# Shaping a minibinder for a DUF427 domain

A tryptophan near the end of the chain offers a broad aromatic face to any binder of this target, a DUF427 domain-containing protein from Alphaproteobacteria. The binder here has 63 residues in three helices. All structures and outcomes below are a model's predictions, not laboratory observations.

Target: MTAQCLDKDIKISPIKGRAHVLFDGAEIASSTKAMQLDEPGSPLRIYFPREDIQPSILEETETRTHCPYKGEAWYCTIKTLTATGTDQVWYYPDPCPLVEPIRDMLAFWGDRIEVRLSEV

Starting binder: QLSEDEASSLLIKFGIHPDQSAIDLIKELKEVLKEAKKKGKTKEVKEIKRLLKYYYYYIKYNQ

Predicted structure:
Amino acid sequence: MTAQCLDKDIKISPIKGRAHVLFDGAEIASSTKAMQLDEPGSPLRIYFPREDIQPSILEETETRTHCPYKGEAWYCTIKTLTATGTDQVWYYPDPCPLVEPIRDMLAFWGDRIEVRLSEV
Amino acid sequence: QLSEDEASSLLIKFGIHPDQSAIDLIKELKEVLKEAKKKGKTKEVKEIKRLLKYYYYYIKYNQ
């Protein structure tokens, strides 16, 4: 039931160049190893390797959501010296097979989040 | 009425992952609505209806 994984034409590929995340105007992540997830009917989502984010600004939460195609998402809160972004990071520690390449990778969303791509 | 971020925050409150297609979200919201009505959760019913309006509008104007 909650572990059931449905099929969908999801495409995951490496980004070209460098991906950046700004939170409240400050860069909190930068990666040339980010993955782009293209799910039909949804905007593109960029997933970042955990190694490319300072772990000290992320705090695990008990928030969980479910997607029938990707699995159960776990959440972190962003805490910087100047701002808090409650549950503005998610990841899949046990993803559905279709999205195995983004296992444990971080997606950023919500207020004061900006994701930018630049050429390397 | 709802912004994209407000809609996403409400979905998360109901345990629904927000990064899904509007069509898939509407399907899930209809099921959650049925359960909320059965349990007499009037505040939740109102919130779920706001989400449904948001995603129906989204489909109409954004494909």

The binder's first helix lies against that tryptophan, target W109. In the following loop, binder G15 and H17 hydrogen-bond to the backbone of target H66, and binder D19 forms a salt bridge with target R45. Each round swaps binder residues in the incumbent, the best design so far; their contact partners are always target residues.

## Round 1: Q to M at position 20, E to Q at 47

Binder Q20, in the loop, packs on C67 and hydrogen-bonds through its backbone to S42. E47, in helix 3, has no steady contact.

The variant is superior by the score and becomes the incumbent. M20 reaches both C67 and P68, while Q47 makes no lasting contact. Methionine probably suits this nonpolar patch, though the swaps are not tested separately.

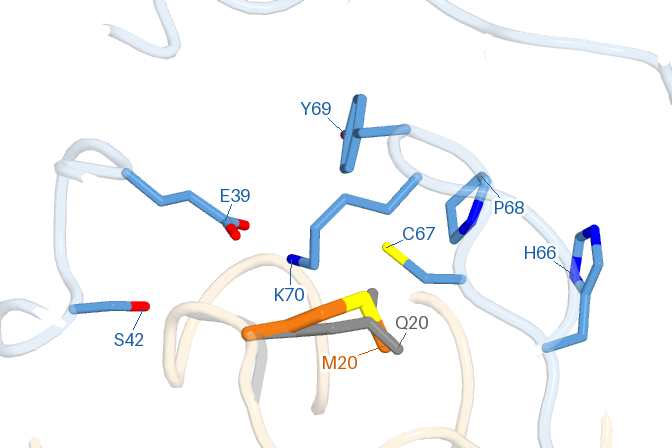
Q to M at position 20 near target C67 and P68, with the old side chain gray, the new orange and target residues blue. These views use one predicted model apiece and draw its polar contacts as dashes; the discussion ignores those that don't recur across predictions.

## Round 2: S to D at position 8, S to P at 9, E to K at 28

In helix 1, binder S8 rests on W109 and S9 grazes it. E28, in helix 2, touches P68.

By the score, the result is far inferior. D8 still meets W109, but P9 and K28 hold nothing, and binder D5 loses G110 and D111. Proline may distort the helix, and aspartate is a poor match for an aromatic face.

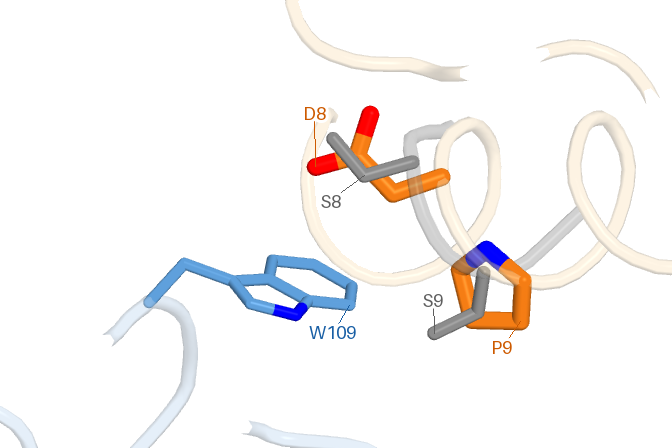
S to D at position 8 and S to P at 9, beside target W109.

## Round 3: I to V at position 12, A to F at 22

Binder I12 lies against T65, Y75 and W109. A22, in helix 2, only brushes G41.

This pair scores as inferior. V12 misses Y75, F22 gains nothing, and binder D5 again lets go. The shorter valine may underfill the space among its neighbours.

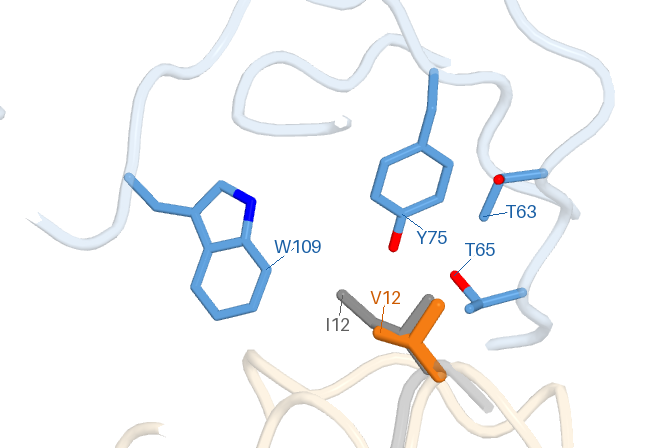
I to V at position 12, with target T65, Y75 and W109.

## Round 4: H to D at position 17, M to Q at 20

Binder H17 hydrogen-bonds to T65, Y75 and Y92 and packs against T65, C67 and W90. M20 covers C67 and P68.

The outcome is inferior by the score. D17 keeps Y92, C67 and the H66 backbone bond but loses T65, Y75 and W90, while Q20 gives up P68. Aspartate probably cannot replace a ring that both packs and hydrogen-bonds.

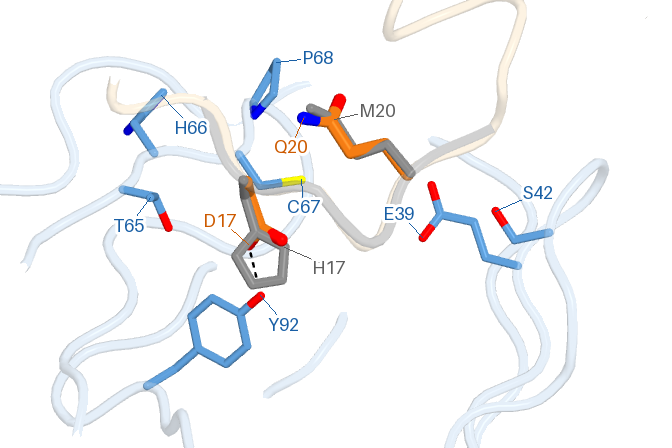
H to D at position 17 and M to Q at 20, among target T65, C67, P68 and Y92.

## Round 5: D to Y at position 5, M to K at 20

Binder D5, in helix 1, touches G110 and bonds to the backbone of D111, despite their like charges. M20 sits on C67 and P68.

The score rates this variant inferior. Y5 spreads over W109, G110 and D111; K20 bonds to S42 and H66 but leaves P68. Added polar bonds may not repay the lost nonpolar cover.

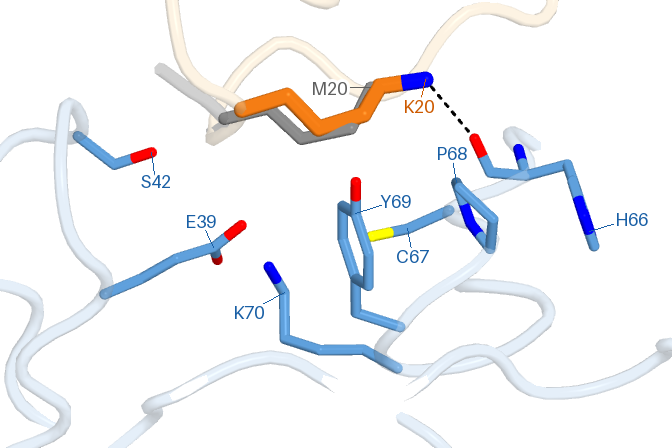
M to K at position 20, near target S42, H66, C67 and P68.

## Round 6: D to W at position 19, M to F at 20

Binder D19 pairs with R45, rests on W90 and makes a backbone bond to K70. Its neighbour M20 contacts C67 and P68.

The design proves far inferior by the score. W19 touches R45, Y75, W90 and W109, and F20 adds Y69, but the salt bridge is gone. Losing that charge pair, or straining the loop with two large rings, likely outweighs the extra surface.

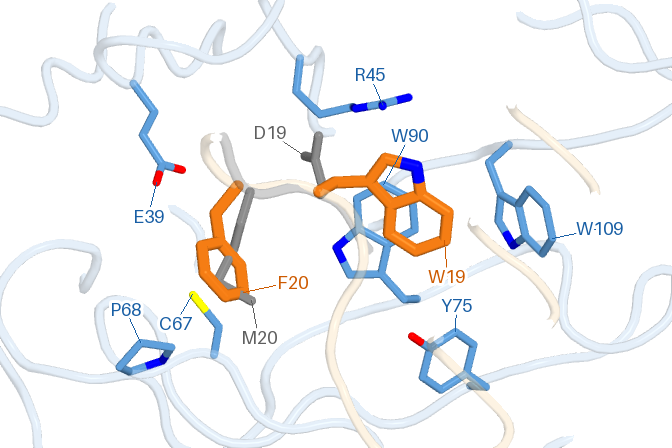
D to W at position 19 and M to F at 20, with target R45, P68, W90 and W109.

## Round 7: K to R at position 53, Y to W at 58

Neither of these helix 3 residues holds the target.

The score is essentially level, so the incumbent stays. Both replacements are conservative and likewise lack stable contacts.

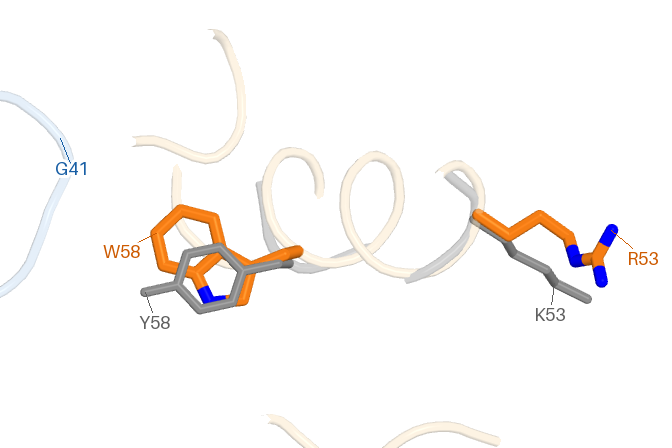
K to R at position 53 and Y to W at 58, with target G41.

## Round 8: S to E at position 9, D to E at 24, E to A at 28

Binder S9 grazes W109 and E28 touches P68. D24, in helix 2, salt-bridges to K8 and both bonds to and packs on Y69, close to acidic E39.

This combination is superior by the score and takes over as incumbent. E9 now lies on W109, E24 keeps the same partners, and A28 releases P68. Binder P18 gains W90, although H17 loses its Y75 bond. Fuller tryptophan coverage may help, as may three residues that favor helices, but no single swap can be credited.

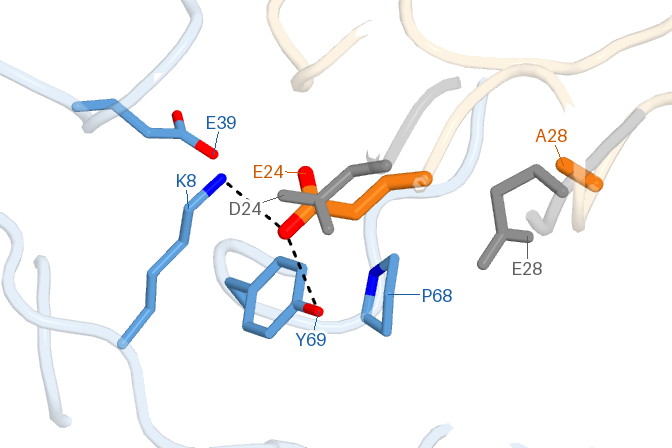
D to E at position 24 and E to A at 28, near target K8, E39, P68 and Y69.

## Round 9: E to K at position 4, I to Y at 23

Binder E4, early in helix 1, skims P43. I23, in helix 2, has no steady partner.

The variant is far inferior by the score. K4 skims W109 instead, Y23 holds nothing, and binder D5 nears the like-charged D111. These small changes hardly explain the drop.

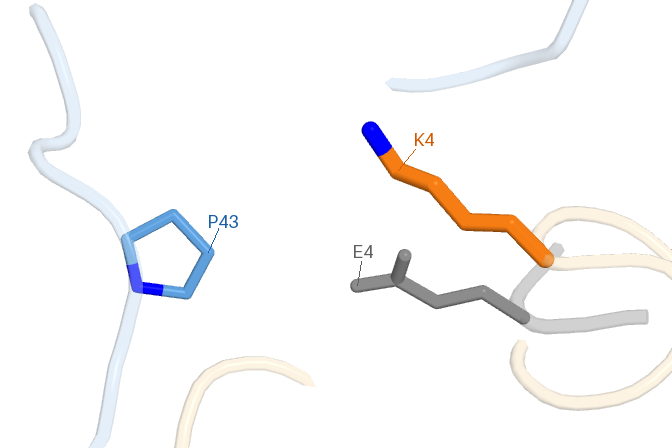
E to K at position 4, with target P43.

## Round 10: E to K at position 4, P to V at 18, Y to W at 58

Binder E4 skims P43, loop residue P18 rests on W90, and Y58 has no lasting contact.

Together they score as far inferior. K4 settles on W109, G110 and D111, W58 reaches P43, and V18 leaves W90. Binder I12 loses T65 and Y75, suggesting that helix 1 shifts unfavorably.

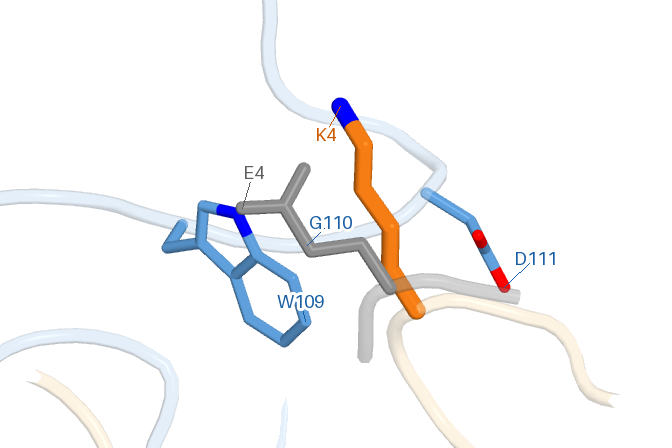
E to K at position 4 beside target W109, G110 and D111, with the old binder laid onto the new pose.

## Round 11: E to K at position 4, Y to W at 58

Binder E4 brushes P43, and Y58 has no steady partner.

Even with P18 intact, the score is far inferior. K4 lands on W109 and G110 and bonds to D111, while W58 touches P43. Since W58 was tolerated in round 7, suspicion falls on the charge reversal.

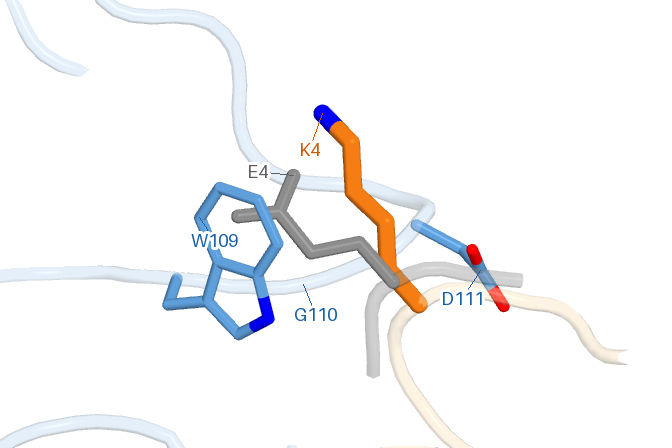
E to K at position 4 near target W109, G110 and D111, with the old binder superposed on the new pose.

## Round 12: I to L at position 16, P to N at 18

In the binder's loop, I16 lightly touches T65 and H66, and P18 lies on W90.

The result is far inferior by the score, and the model cannot place the binder reliably. A branched isoleucine and a rigid proline may hold the loop in shape.

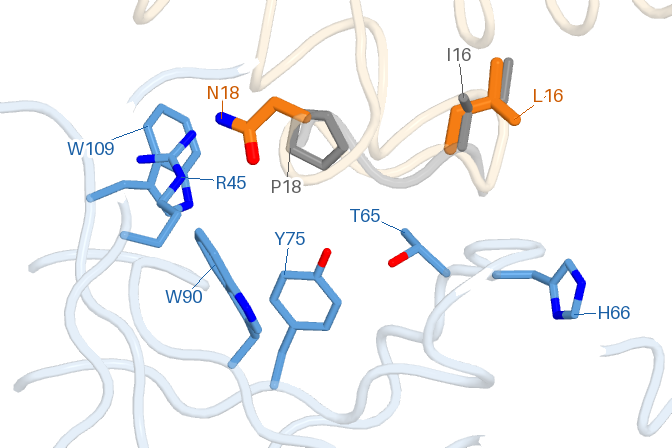
I to L at position 16 and P to N at 18, with target T65, H66 and W90.

## Round 13: E to K at position 4, T to K at 42

Binder E4 grazes P43; T42, in helix 3, holds nothing.

By the score, this pair is far inferior. K4 only skims W109 and D111, K42 finds no partner, and binder D5 presses against D111. Repulsion between those aspartates may contribute.

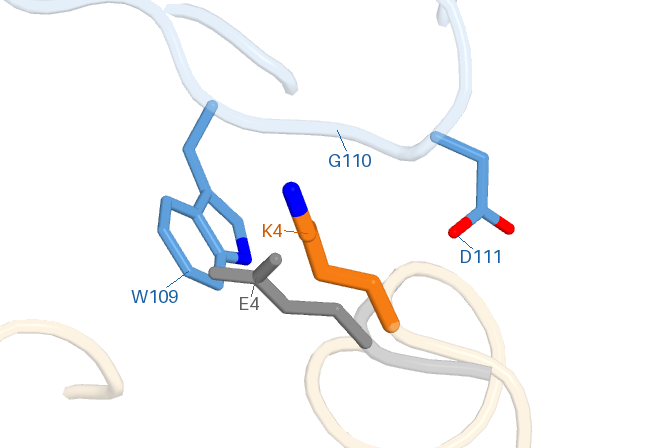
E to K at position 4 by target W109 and D111, with the old binder laid onto the new pose.

## Round 14: E to K at position 4, I to Y at 23, V to A at 32

Binder E4 skims P43, while I23 and V32, in helix 2, lack steady partners.

The score is inferior, though less so than in round 9. Contacts stay much the same and offer no explanation.

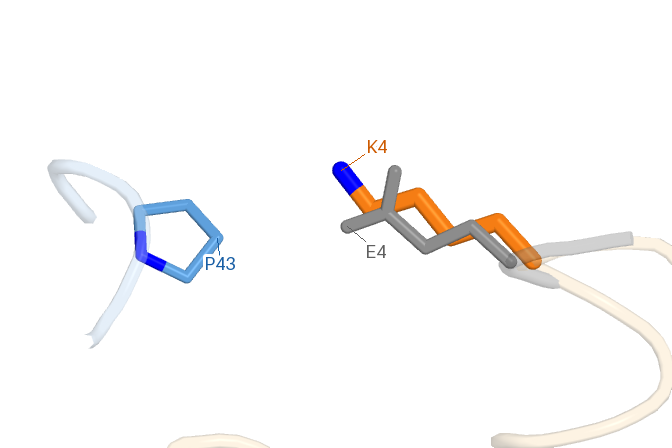
E to K at position 4, alongside target P43.

## Round 15: A to V at position 7, P to V at 18

Binder A7, in helix 1, has no stable contact, and P18 sits on W90.

This variant ranks far inferior by the score. V18 keeps W90, and V7 and binder E4 reach W109, but I12 loses both W109 and T65. The larger valine at 7 may reseat the helix.

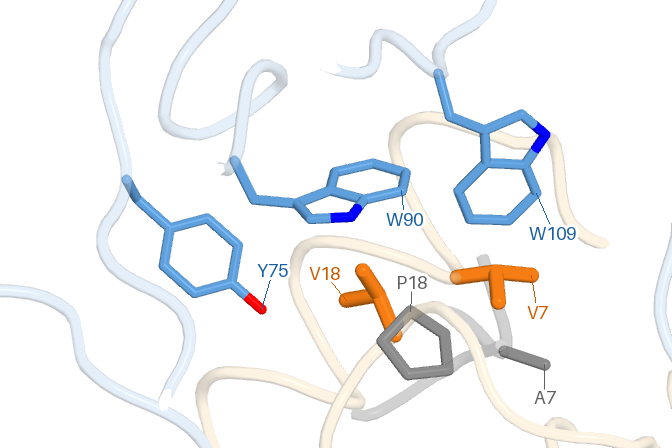
A to V at position 7 and P to V at 18, with target Y75, W90 and W109.

## Round 16: E to K at position 4, A to V at 7, P to V at 18

Binder E4 brushes P43, A7 holds nothing, and P18 touches W90.

The trio is inferior by the score. All three new residues meet W109, and binder I12 again loses it and T65. Adding K4 softens the previous round's loss, perhaps through its contacts with G110 and D111, so its effect depends on context.

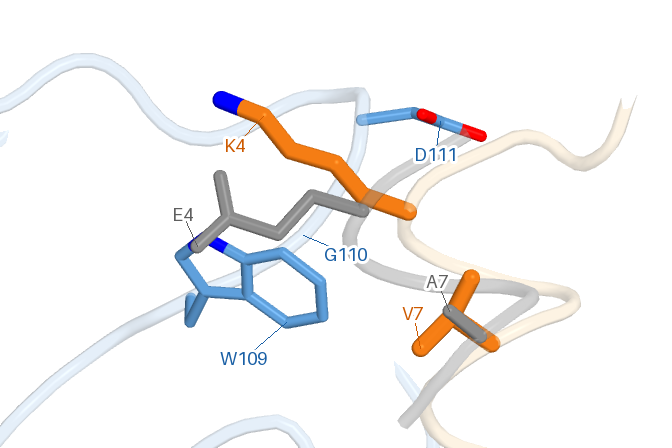
E to K at position 4 and A to V at 7 near target W109, G110 and D111, with the old binder laid onto the new pose.

## Round 17: E to I at position 4, I to W at 12, I to E at 16

Binder I12 fits against T65, Y75 and W109, while E4 grazes P43 and I16 grazes T65 and H66.

The score is far inferior, with no trustworthy placement of the binder. Tryptophan may overfill position 12, although either accompanying swap could be responsible.

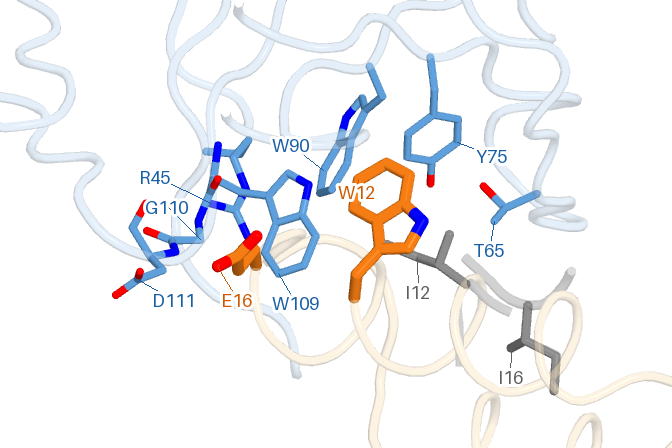
I to W at position 12 and I to E at 16 among target T65, Y75 and W109, with the variant laid onto the earlier pose.

## Round 18: P to A at position 18, D to E at 19, M to N at 20

This stretch of binder loop covers W90, C67 and P68, salt-bridges to R45 and makes backbone bonds to S42 and K70.

The design is far inferior by the score, and its position on the target is uncertain. The negative charge survives, so the loop probably depends on shape and nonpolar packing too.

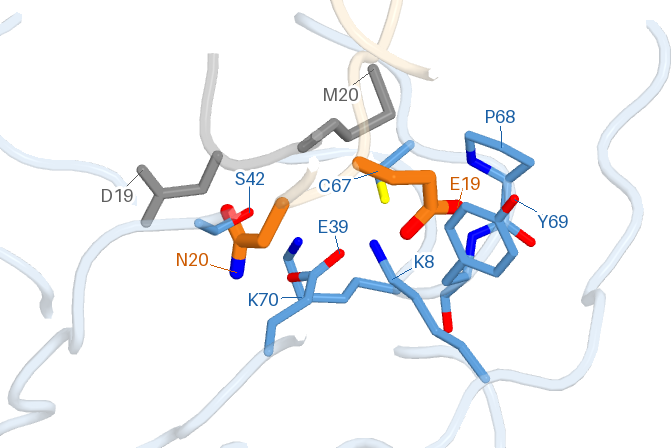
D to E at position 19 and M to N at 20 near target S42, C67, P68 and K70, with the variant laid onto the earlier pose.

## Round 19: E to Q at position 6, K to R at 53

Neither binder E6, in helix 1, nor K53, in helix 3, has a steady partner.

The score is about unchanged and the incumbent remains. Q6 and R53 also stay clear of the target, which likely explains the tolerance.

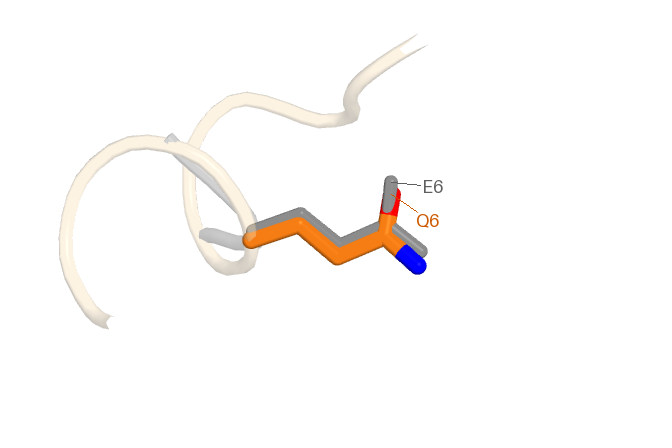
E to Q at position 6, with no target residue close enough to draw.

## What this target wants

The best design comes from round 8 and carries M20, Q47, E9, E24 and A28. It is far superior to the start by the score, with a confidently predicted interface.

Final binder: QLSEDEASELLIKFGIHPDMSAIELIKALKEVLKEAKKKGKTKEVKQIKRLLKYYYYYIKYNQ

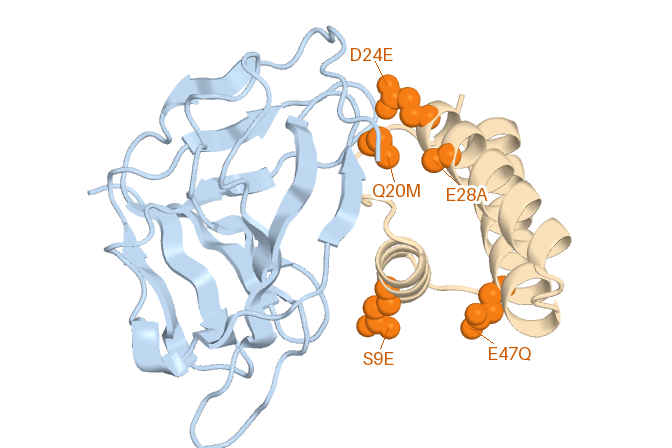
The final complex, target pale blue and binder pale orange, with side chains that differ from the start as orange spheres.

The predictions favor keeping the binder's loop precisely shaped: G15 and H17 bonded to the H66 backbone, the H17 ring among T65, W90 and Y92, proline at 18 on W90, aspartate at 19 facing R45, and a flexible nonpolar methionine at 20 over C67 and P68. On one side, they favor isoleucine at 12 against T65, Y75 and W109, with S8 and E9 lying on that tryptophan. On the other, they favor an acid at 24 that meets K8 and Y69.

Because swaps come in groups, individual preferences remain inferences. The predictions argue against proline within helix 1, lysine at 4, resizing position 12, and bulky rings at 19 and 20. Extra contacts tend not to pay when they displace I12 or remove the salt bridge to R45.